# Designing a minibinder for the edge strand and helix of a STAS/SEC14 domain

The binder covers an exposed strand near the target's N-terminus, the helix beside it, and the loops at one end of both. The target is a STAS/SEC14 domain-containing protein from Sphingomonadales, possibly just one domain of it.

Target sequence: MQAPEQQIHIDRANKLVDVRISGFVTAEDASWLGEDVRAAIRTFGGDVGKHVTLYDMAHLEIAPGETVEIVKAMFVNPHVRPLWARKVAIVTGSALGRLQLQRLRDARSDIALFDDRETARDWLLAP

Starting binder, 65 residues: PLSPELRREAEAFARQARAHARFVRRIEREGFRNLRSGSVFTVTFRFQHFSPEAIAAFRRYYLNR

Predicted structure:
Amino acid sequence: MQAPEQQIHIDRANKLVDVRISGFVTAEDASWLGEDVRAAIRTFGGDVGKHVTLYDMAHLEIAPGETVEIVKAMFVNPHVRPLWARKVAIVTGSALGRLQLQRLRDARSDIALFDDRETARDWLLAP
Amino acid sequence: PLSPELRREAEAFARQARAHARFVRRIEREGFRNLRSGSVFTVTFRFQHFSPEAIAAFRRYYLNR
Repeated sequence: MQAPEQQIHIDRANKLVDVRISGFVTAEDASWLGEDVRAAIRTFGGDVGKHVTLYDMAHLEIAPGETVEIVKAMFVNPHVRPLWARKVAIVTGSALGRLQLQRLRDARSDIALFDDRETARDWLLAP
Repeated sequence: PLSPELRREAEAFARQARAHARFVRRIEREGFRNLRSGSVFTVTFRFQHFSPEAIAAFRRYYLNR
């Protein structure tokens, strides 16, 4: 298992931040990955909060006991509340990963979980 | 005191931290350019893993000013 790779794609026309994360993520990695996404969100300026974010985590690996904590460190940090998106979609690659991530909705009810990228994107872009 | 091996690892972590800071600034610059042009952009950063001891050494001996 290799260190993580993150791709961030900004689609200004759709007000979309599209994040793909792969590899094995540690707690330290999560902090750095979160900084990248926040930097991308800040480029929306006055449209921050009107944007939507897709996290494609289908190829992401996290130690089973750490999944919720690591993902929370990436984007459910109270100090970054002014940067929260209008909608957040997470694409997960496994039913077990989805079960663990449902607990994130206790912290942010605007998060939806999907098992495929197309469905997640359609949901994010719907009015 | 740091062993030579731990010092090298902490210094490598410091190099990644500086590279990452530059990468974050690049995201901001490319996003600003995207705003004006309307184009989309993609950026990638690949991380290396470091031991907790190396990260602690970096924070203790290199980050403190």

The binder's strand pairs backbone to backbone with target Q6, I8 and I10, while its first helix lies along the target helix from W32 to A40. The loop after the binder strand reaches target P4, F24 and D29, and the second helix meets target E28.

All structures and binding changes here are computed predictions, not laboratory measurements. Each step modifies the current lead, meaning the best design so far, and is compared with it.

## The first helix and the end of the strand

Step 1 is Q16R, and predicted affinity decreases. Q16, in the binder's first helix, rests against target W32. The arginine variant cannot be placed reliably on the target, so its contacts are unknown. A longer, charged side chain may fit poorly beside that ring.

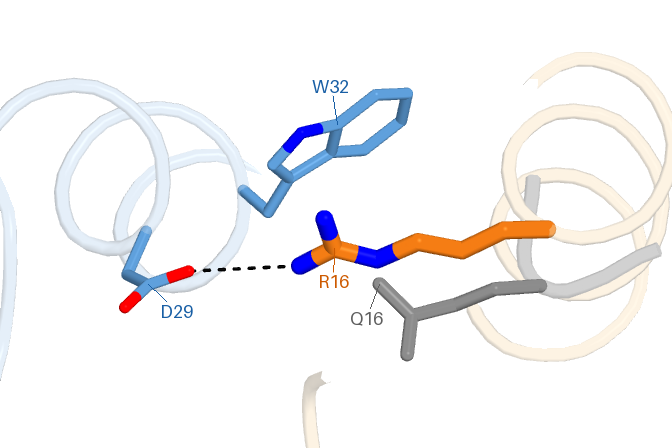
Q16R near target D29 and W32, with the old side chain in gray, the new one in orange and target residues in blue. The close-ups each come from a single predicted structure, whose polar contacts are dashed; the text counts only contacts that most of the models share.

In step 2, F47R is computed to be unfavorable. Binder F47, just past the strand, makes a backbone hydrogen bond with target P4 and sets its ring against P4, W32 and L33. No dependable binding mode emerges with arginine, plausibly because this greasy patch offers little compensation for burying a charge.

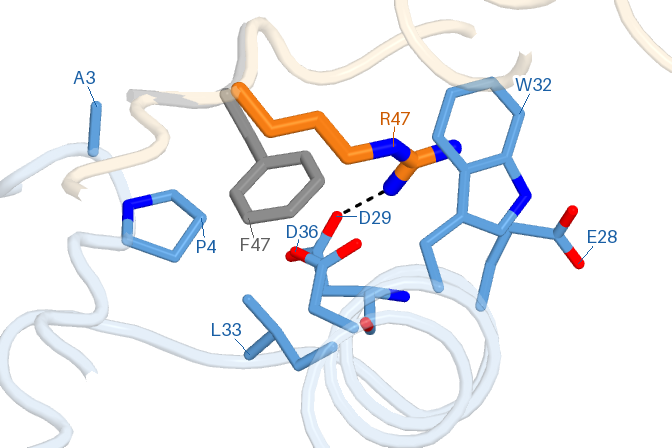
F47R among target P4, W32, L33 and D36.

Step 3, F23Y/R46D, lowers predicted affinity. Binder F23 lies against target D36, and R46 on the binder strand forms a salt bridge with target E5. Aspartate could turn that attraction into repulsion, but the variant's placement is uncertain and neither substitution can be singled out.

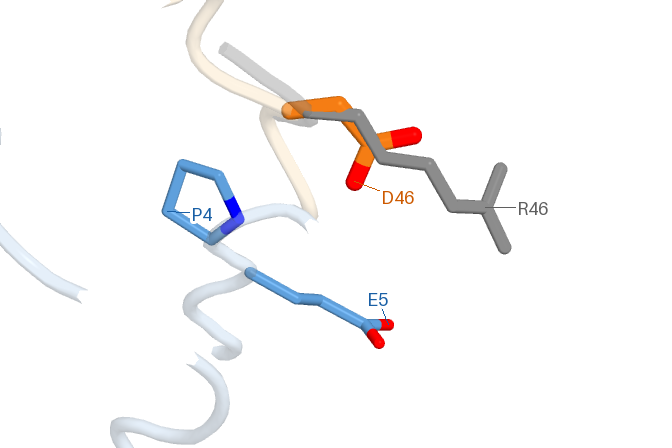
R46D beside target P4 and E5.

With H20F/E28Q in step 4, predicted affinity falls. Binder H20 touches target W32, E35 and D36, hydrogen bonding to the W32 backbone and to D36. Binder E28, further along the helix, only grazes target A39, R42 and T43. Phenylalanine cannot reproduce histidine's hydrogen bonds, although with paired substitutions and no trustworthy complex the cause stays open.

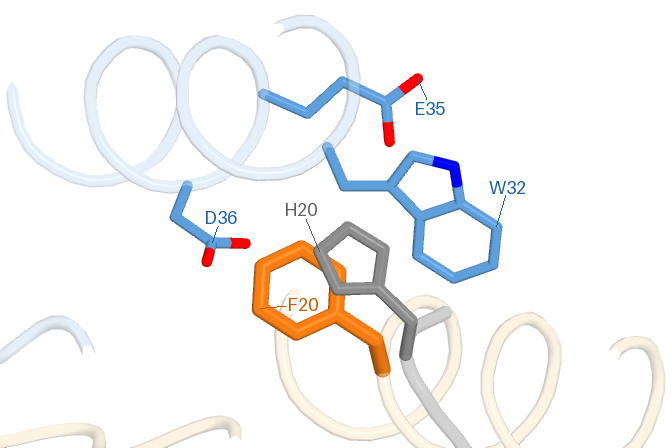
H20F overlaid on the earlier design's pose, with target W32, E35 and D36.

Step 5, N34A, leaves predicted affinity essentially unchanged and is not kept. Either side chain, late in the first helix, merely brushes target R12. A backbone hydrogen bond to R12 passes from binder G31 to L35, which also gains contact with target T43 and F44, without evident net benefit.

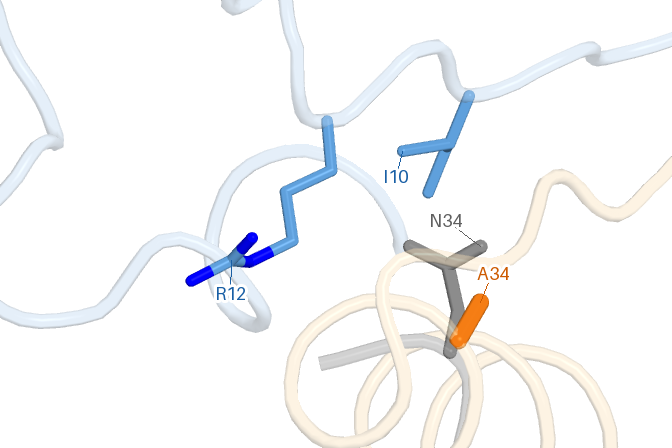
N34A next to target I10 and R12.

H20R, in step 6, is computed to be unfavorable. Arginine might seem a natural partner for target E35 and D36, yet the variant has no convincing docked position. Taken with the phenylalanine variant, this suggests that the site suits histidine's compact shape and hydrogen-bond geometry more than aromaticity or positive charge alone.

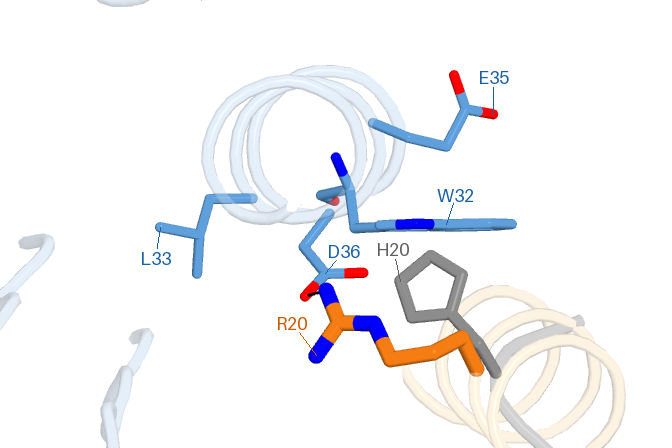
H20R against target W32, L33, E35 and D36.

## Along the target's edge strand

Step 7 makes V43G, and predicted affinity increases greatly. This mid-strand binder position keeps its backbone pairing with target I8. Nearby, binder F41 gains a backbone hydrogen bond to target H9, while binder H49 loses contact with target T26.

Valine normally suits a strand much better than glycine, so secondary-structure preference does not account for this. One possibility is that removing the side chain relieves crowding and lets the strands settle together. The V43G variant becomes the current lead.

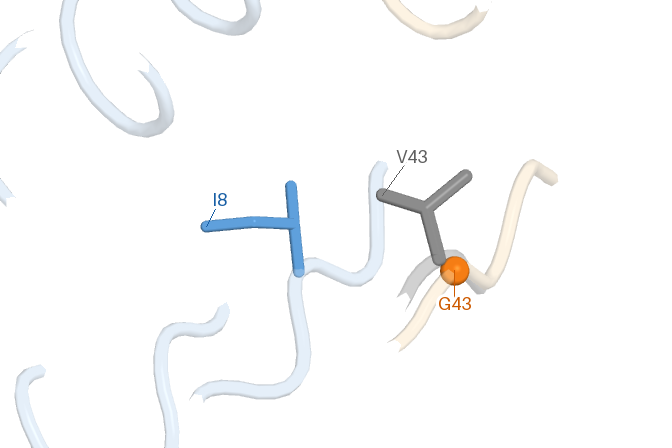
V43G opposite target I8.

In step 8, N34L is computed to be favorable, and it joins V43G in the current lead. The asparagine has no persistent contact in this background, whereas leucine lies against target I10 and R12. Binder I27 also reaches target I8, and H49 regains target T26. Leucine probably has the nonpolar reach to cover isoleucine and the aliphatic stem of arginine, which the earlier alanine lacks.

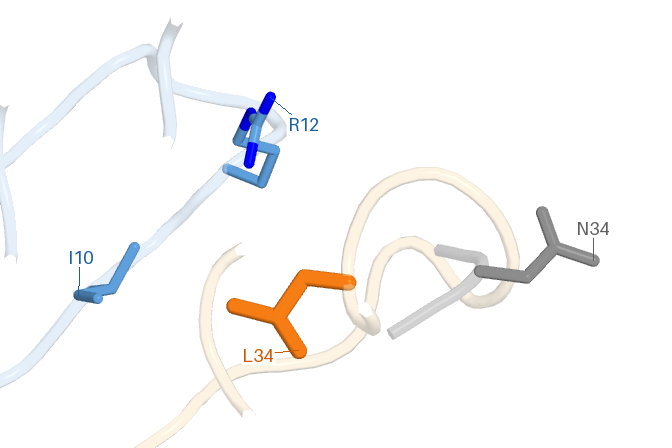
N34L with target I10 and R12, the old binder overlaid on the new pose.

## The loop after the strand and its surroundings

Step 9, F47Y, makes no appreciable difference to predicted affinity, so the current lead keeps phenylalanine. Tyrosine preserves the backbone bond to target P4 and the ring contacts with P4, W32 and L33. It adds a hydrogen bond to target D36, while binder H20 loses its packing there. A new hydrogen bond need not be a net gain, since both partners give up interactions with water.

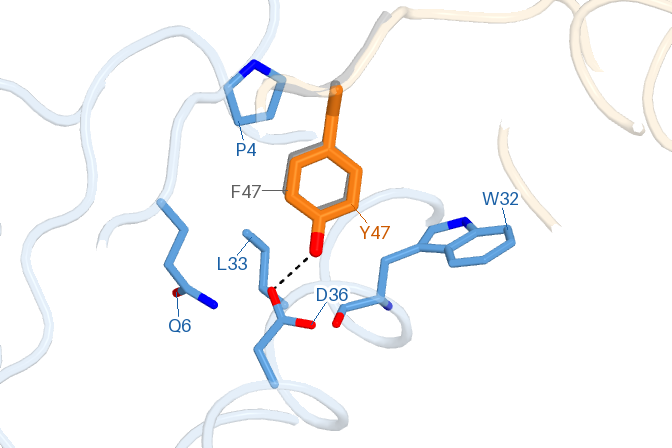
F47Y surrounded by target P4, W32, L33 and D36.

Step 10 combines F45L/F47R, and predicted affinity drops sharply. Binder F45 pairs with the backbone of target Q6, but L45 bonds to P4 instead and contacts target P4, Q6, D29 and L33. Binder R47 gives up the aromatic ring's patch and hardly reaches target A3, while H49 loses target A3 and T26. This agrees with the earlier F47R result, though leucine's share cannot be separated.

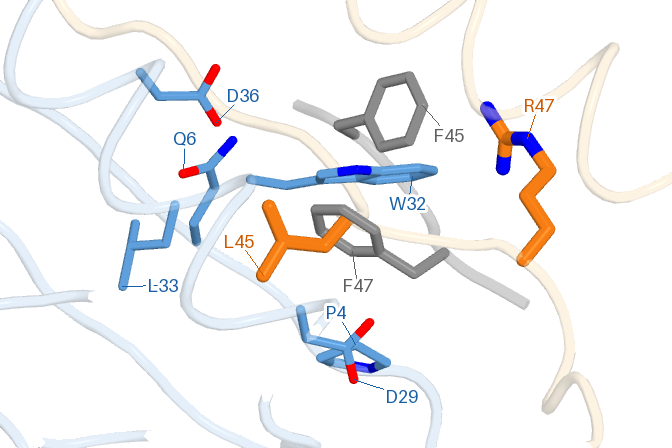
F45L/F47R near target P4, Q6, D29, W32 and L33, the old binder superimposed on the new pose.

F58A is computed to be unfavorable in step 11. Neither residue at this second-helix position contacts the target consistently. Elsewhere, binder R59 gains a salt bridge with target E28, while binder V24 and H49 lose target E35 and T26, respectively. Direct contacts do not explain the result; the ring may support the binder's own fold.

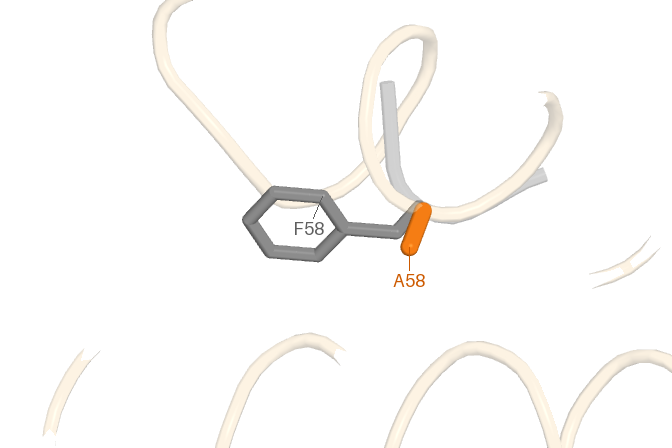
F58A in the binder, with no target residue close enough to draw.

Step 12, G31L/H49Y, brings a large decrease in predicted affinity. Binder H49 nestles among target A3, P4, F24 and T26, hydrogen bonding to the F24 backbone and to D29. Tyrosine trades all of this for contact with target M1. In the first helix, L31 presses on target T43, which glycine only skims, but binder E28 loses its salt bridge with target R42 and I27 loses target I8. Extra bulk at either site could be responsible.

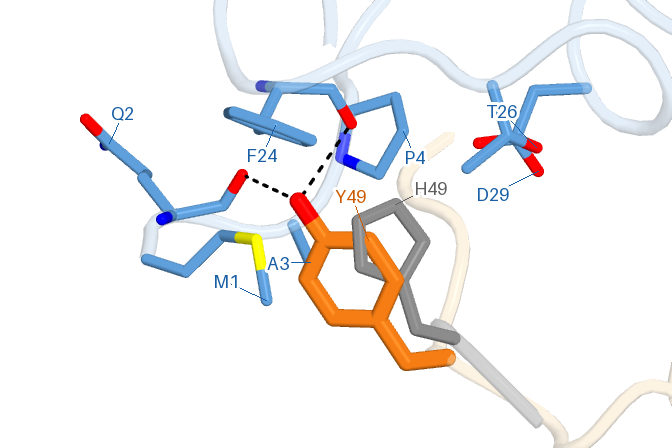
H49Y with target M1, A3, P4, F24, T26 and D29.

## The paired strands and their flanking loops

In step 13, R46M is computed to be strongly unfavorable. The salt bridge to target E5 disappears, methionine contacts target A3, and the binder shifts. Binder F41 now pairs with target I8, and binder S39 takes over the pairing with target I10. Backbone hydrogen bonds can form in several alignments, so the charge pair may help select the strand's register.

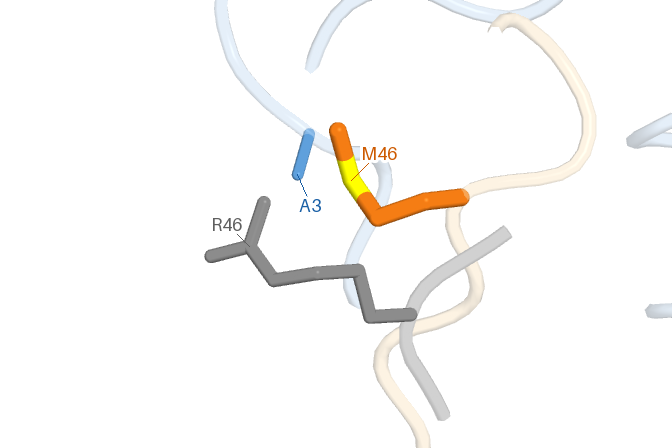
R46M beside target A3, the old binder overlaid on the new pose.

Step 14 is S39G/F47Y, and predicted affinity increases, so both substitutions enter the current lead. In the loop before the binder strand, S39 has only glancing contact with target I10 and R12, whereas G39 forms a backbone hydrogen bond with R12. Y47 again bonds to target D36. Some helix packing is lost, including binder H20 against target D36 and I27 against target I8.

Because F47Y alone is neutral on the same background, S39G is the likelier contributor, although it may depend on the tyrosine. Glycine's backbone freedom could let the strand pairing extend further.

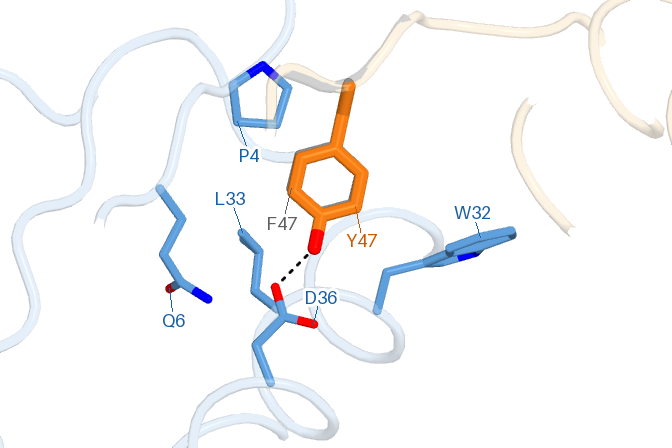
F47Y alongside target P4, Q6, W32, L33 and D36.

Predicted affinity declines with V40A/I55N in step 15. On the binder strand, V40 lies across target H9 and D11, which alanine scarcely reaches. In the second helix, I55 rests on target E28, and asparagine replaces that packing with a hydrogen bond. Both substitutions remove nonpolar surface, and either may carry the cost.

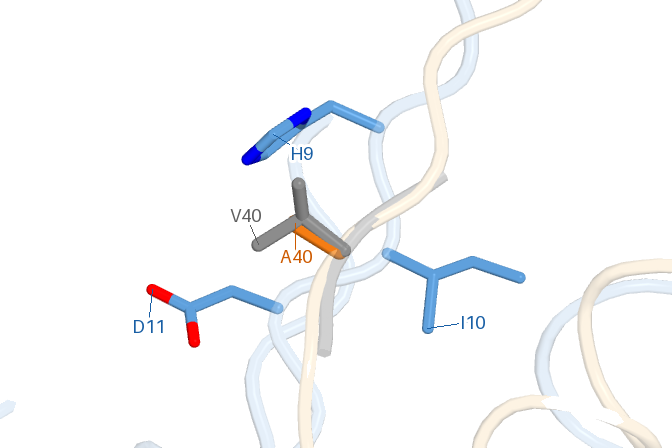
V40A opposite target H9, I10 and D11.

For step 16, V40T is computed to be about neutral, and valine stays. Threonine keeps the contacts with target H9 and D11. Both side chains are beta-branched and similar in size, suggesting that shape matters more than hydrophobicity beside these polar residues.

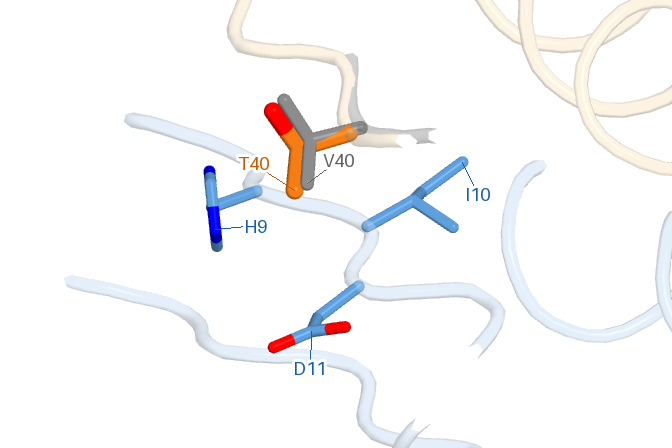
V40T beside target H9, I10 and D11.

Step 17, H49D, decreases predicted affinity steeply. Aspartate holds none of histidine's contacts, and the binder slides so that G39 pairs with target I10 instead of R12. Binder L34 loses target R12, and V40 loses target D11. Losing the ring and placing an acid near target D29 probably releases an anchor, with effects reaching the strand's opposite end.

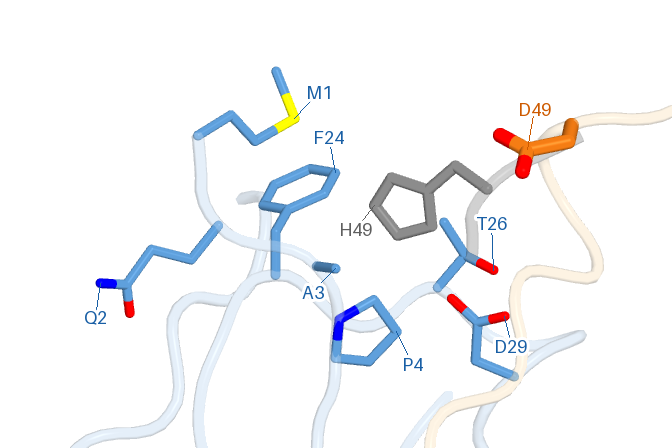
H49D with target A3, P4, F24, T26 and D29.

In step 18, F41V is computed to be unfavorable. Valine retains this strand position's backbone pairing and packing with target I10, but the backbone bond to target H9 is lost. Binder I27 also leaves target D36, while binder E28 gains target A39. The larger ring may help position the binder's strand and helix together.

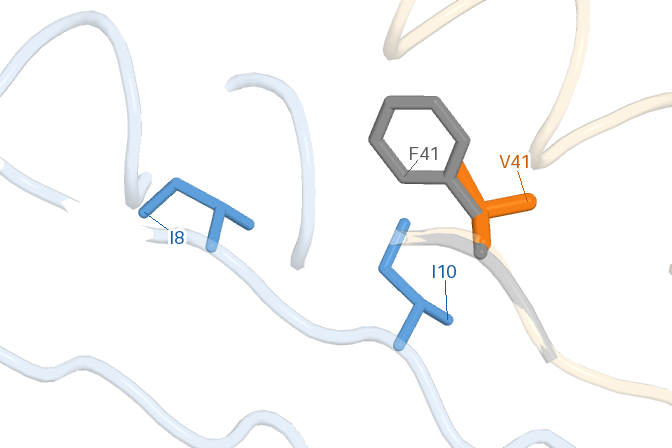
F41V near target I8 and I10.

## The whole interface

The best design overall is the step 14 variant, N34L/S39G/V43G/F47Y, whose predicted affinity is far above that of the start and whose interface is modelled with confidence.

Final binder: PLSPELRREAEAFARQARAHARFVRRIEREGFRLLRSGGVFTGTFRYQHFSPEAIAAFRRYYLNR

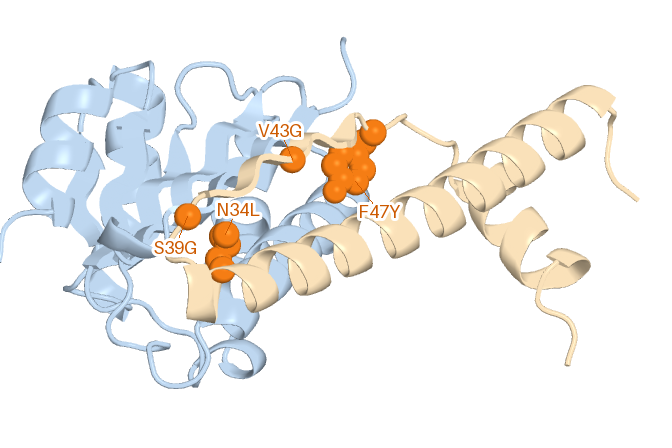
The whole final complex, with the target in pale blue, the binder in pale orange and side chains that differ from the start as orange spheres.

The predictions favor a binder whose backbone pairs along the target from P4 to R12. On the binder, that goes with glycine at 43 and probably at 39, phenylalanine at 41, and a beta-branched valine or threonine at 40. Arginine at 46, facing target E5, and histidine at 49, bonding to target F24 and D29, appear to hold the register.

They also favor phenylalanine or tyrosine at binder position 47, against target P4, W32 and L33. In the first helix they prefer histidine at 20, for target W32 and D36, and leucine at 34, over target I10 and R12. Binder Q16 and F58 are best retained.

The predictions argue against arginine at binder positions 16, 20 or 47, methionine at 46, an acid at 49, and trimming the rings at 41 or 58. The largest predicted losses all involve substitutions within binder positions 45 to 49, so that stretch deserves the most conservative treatment.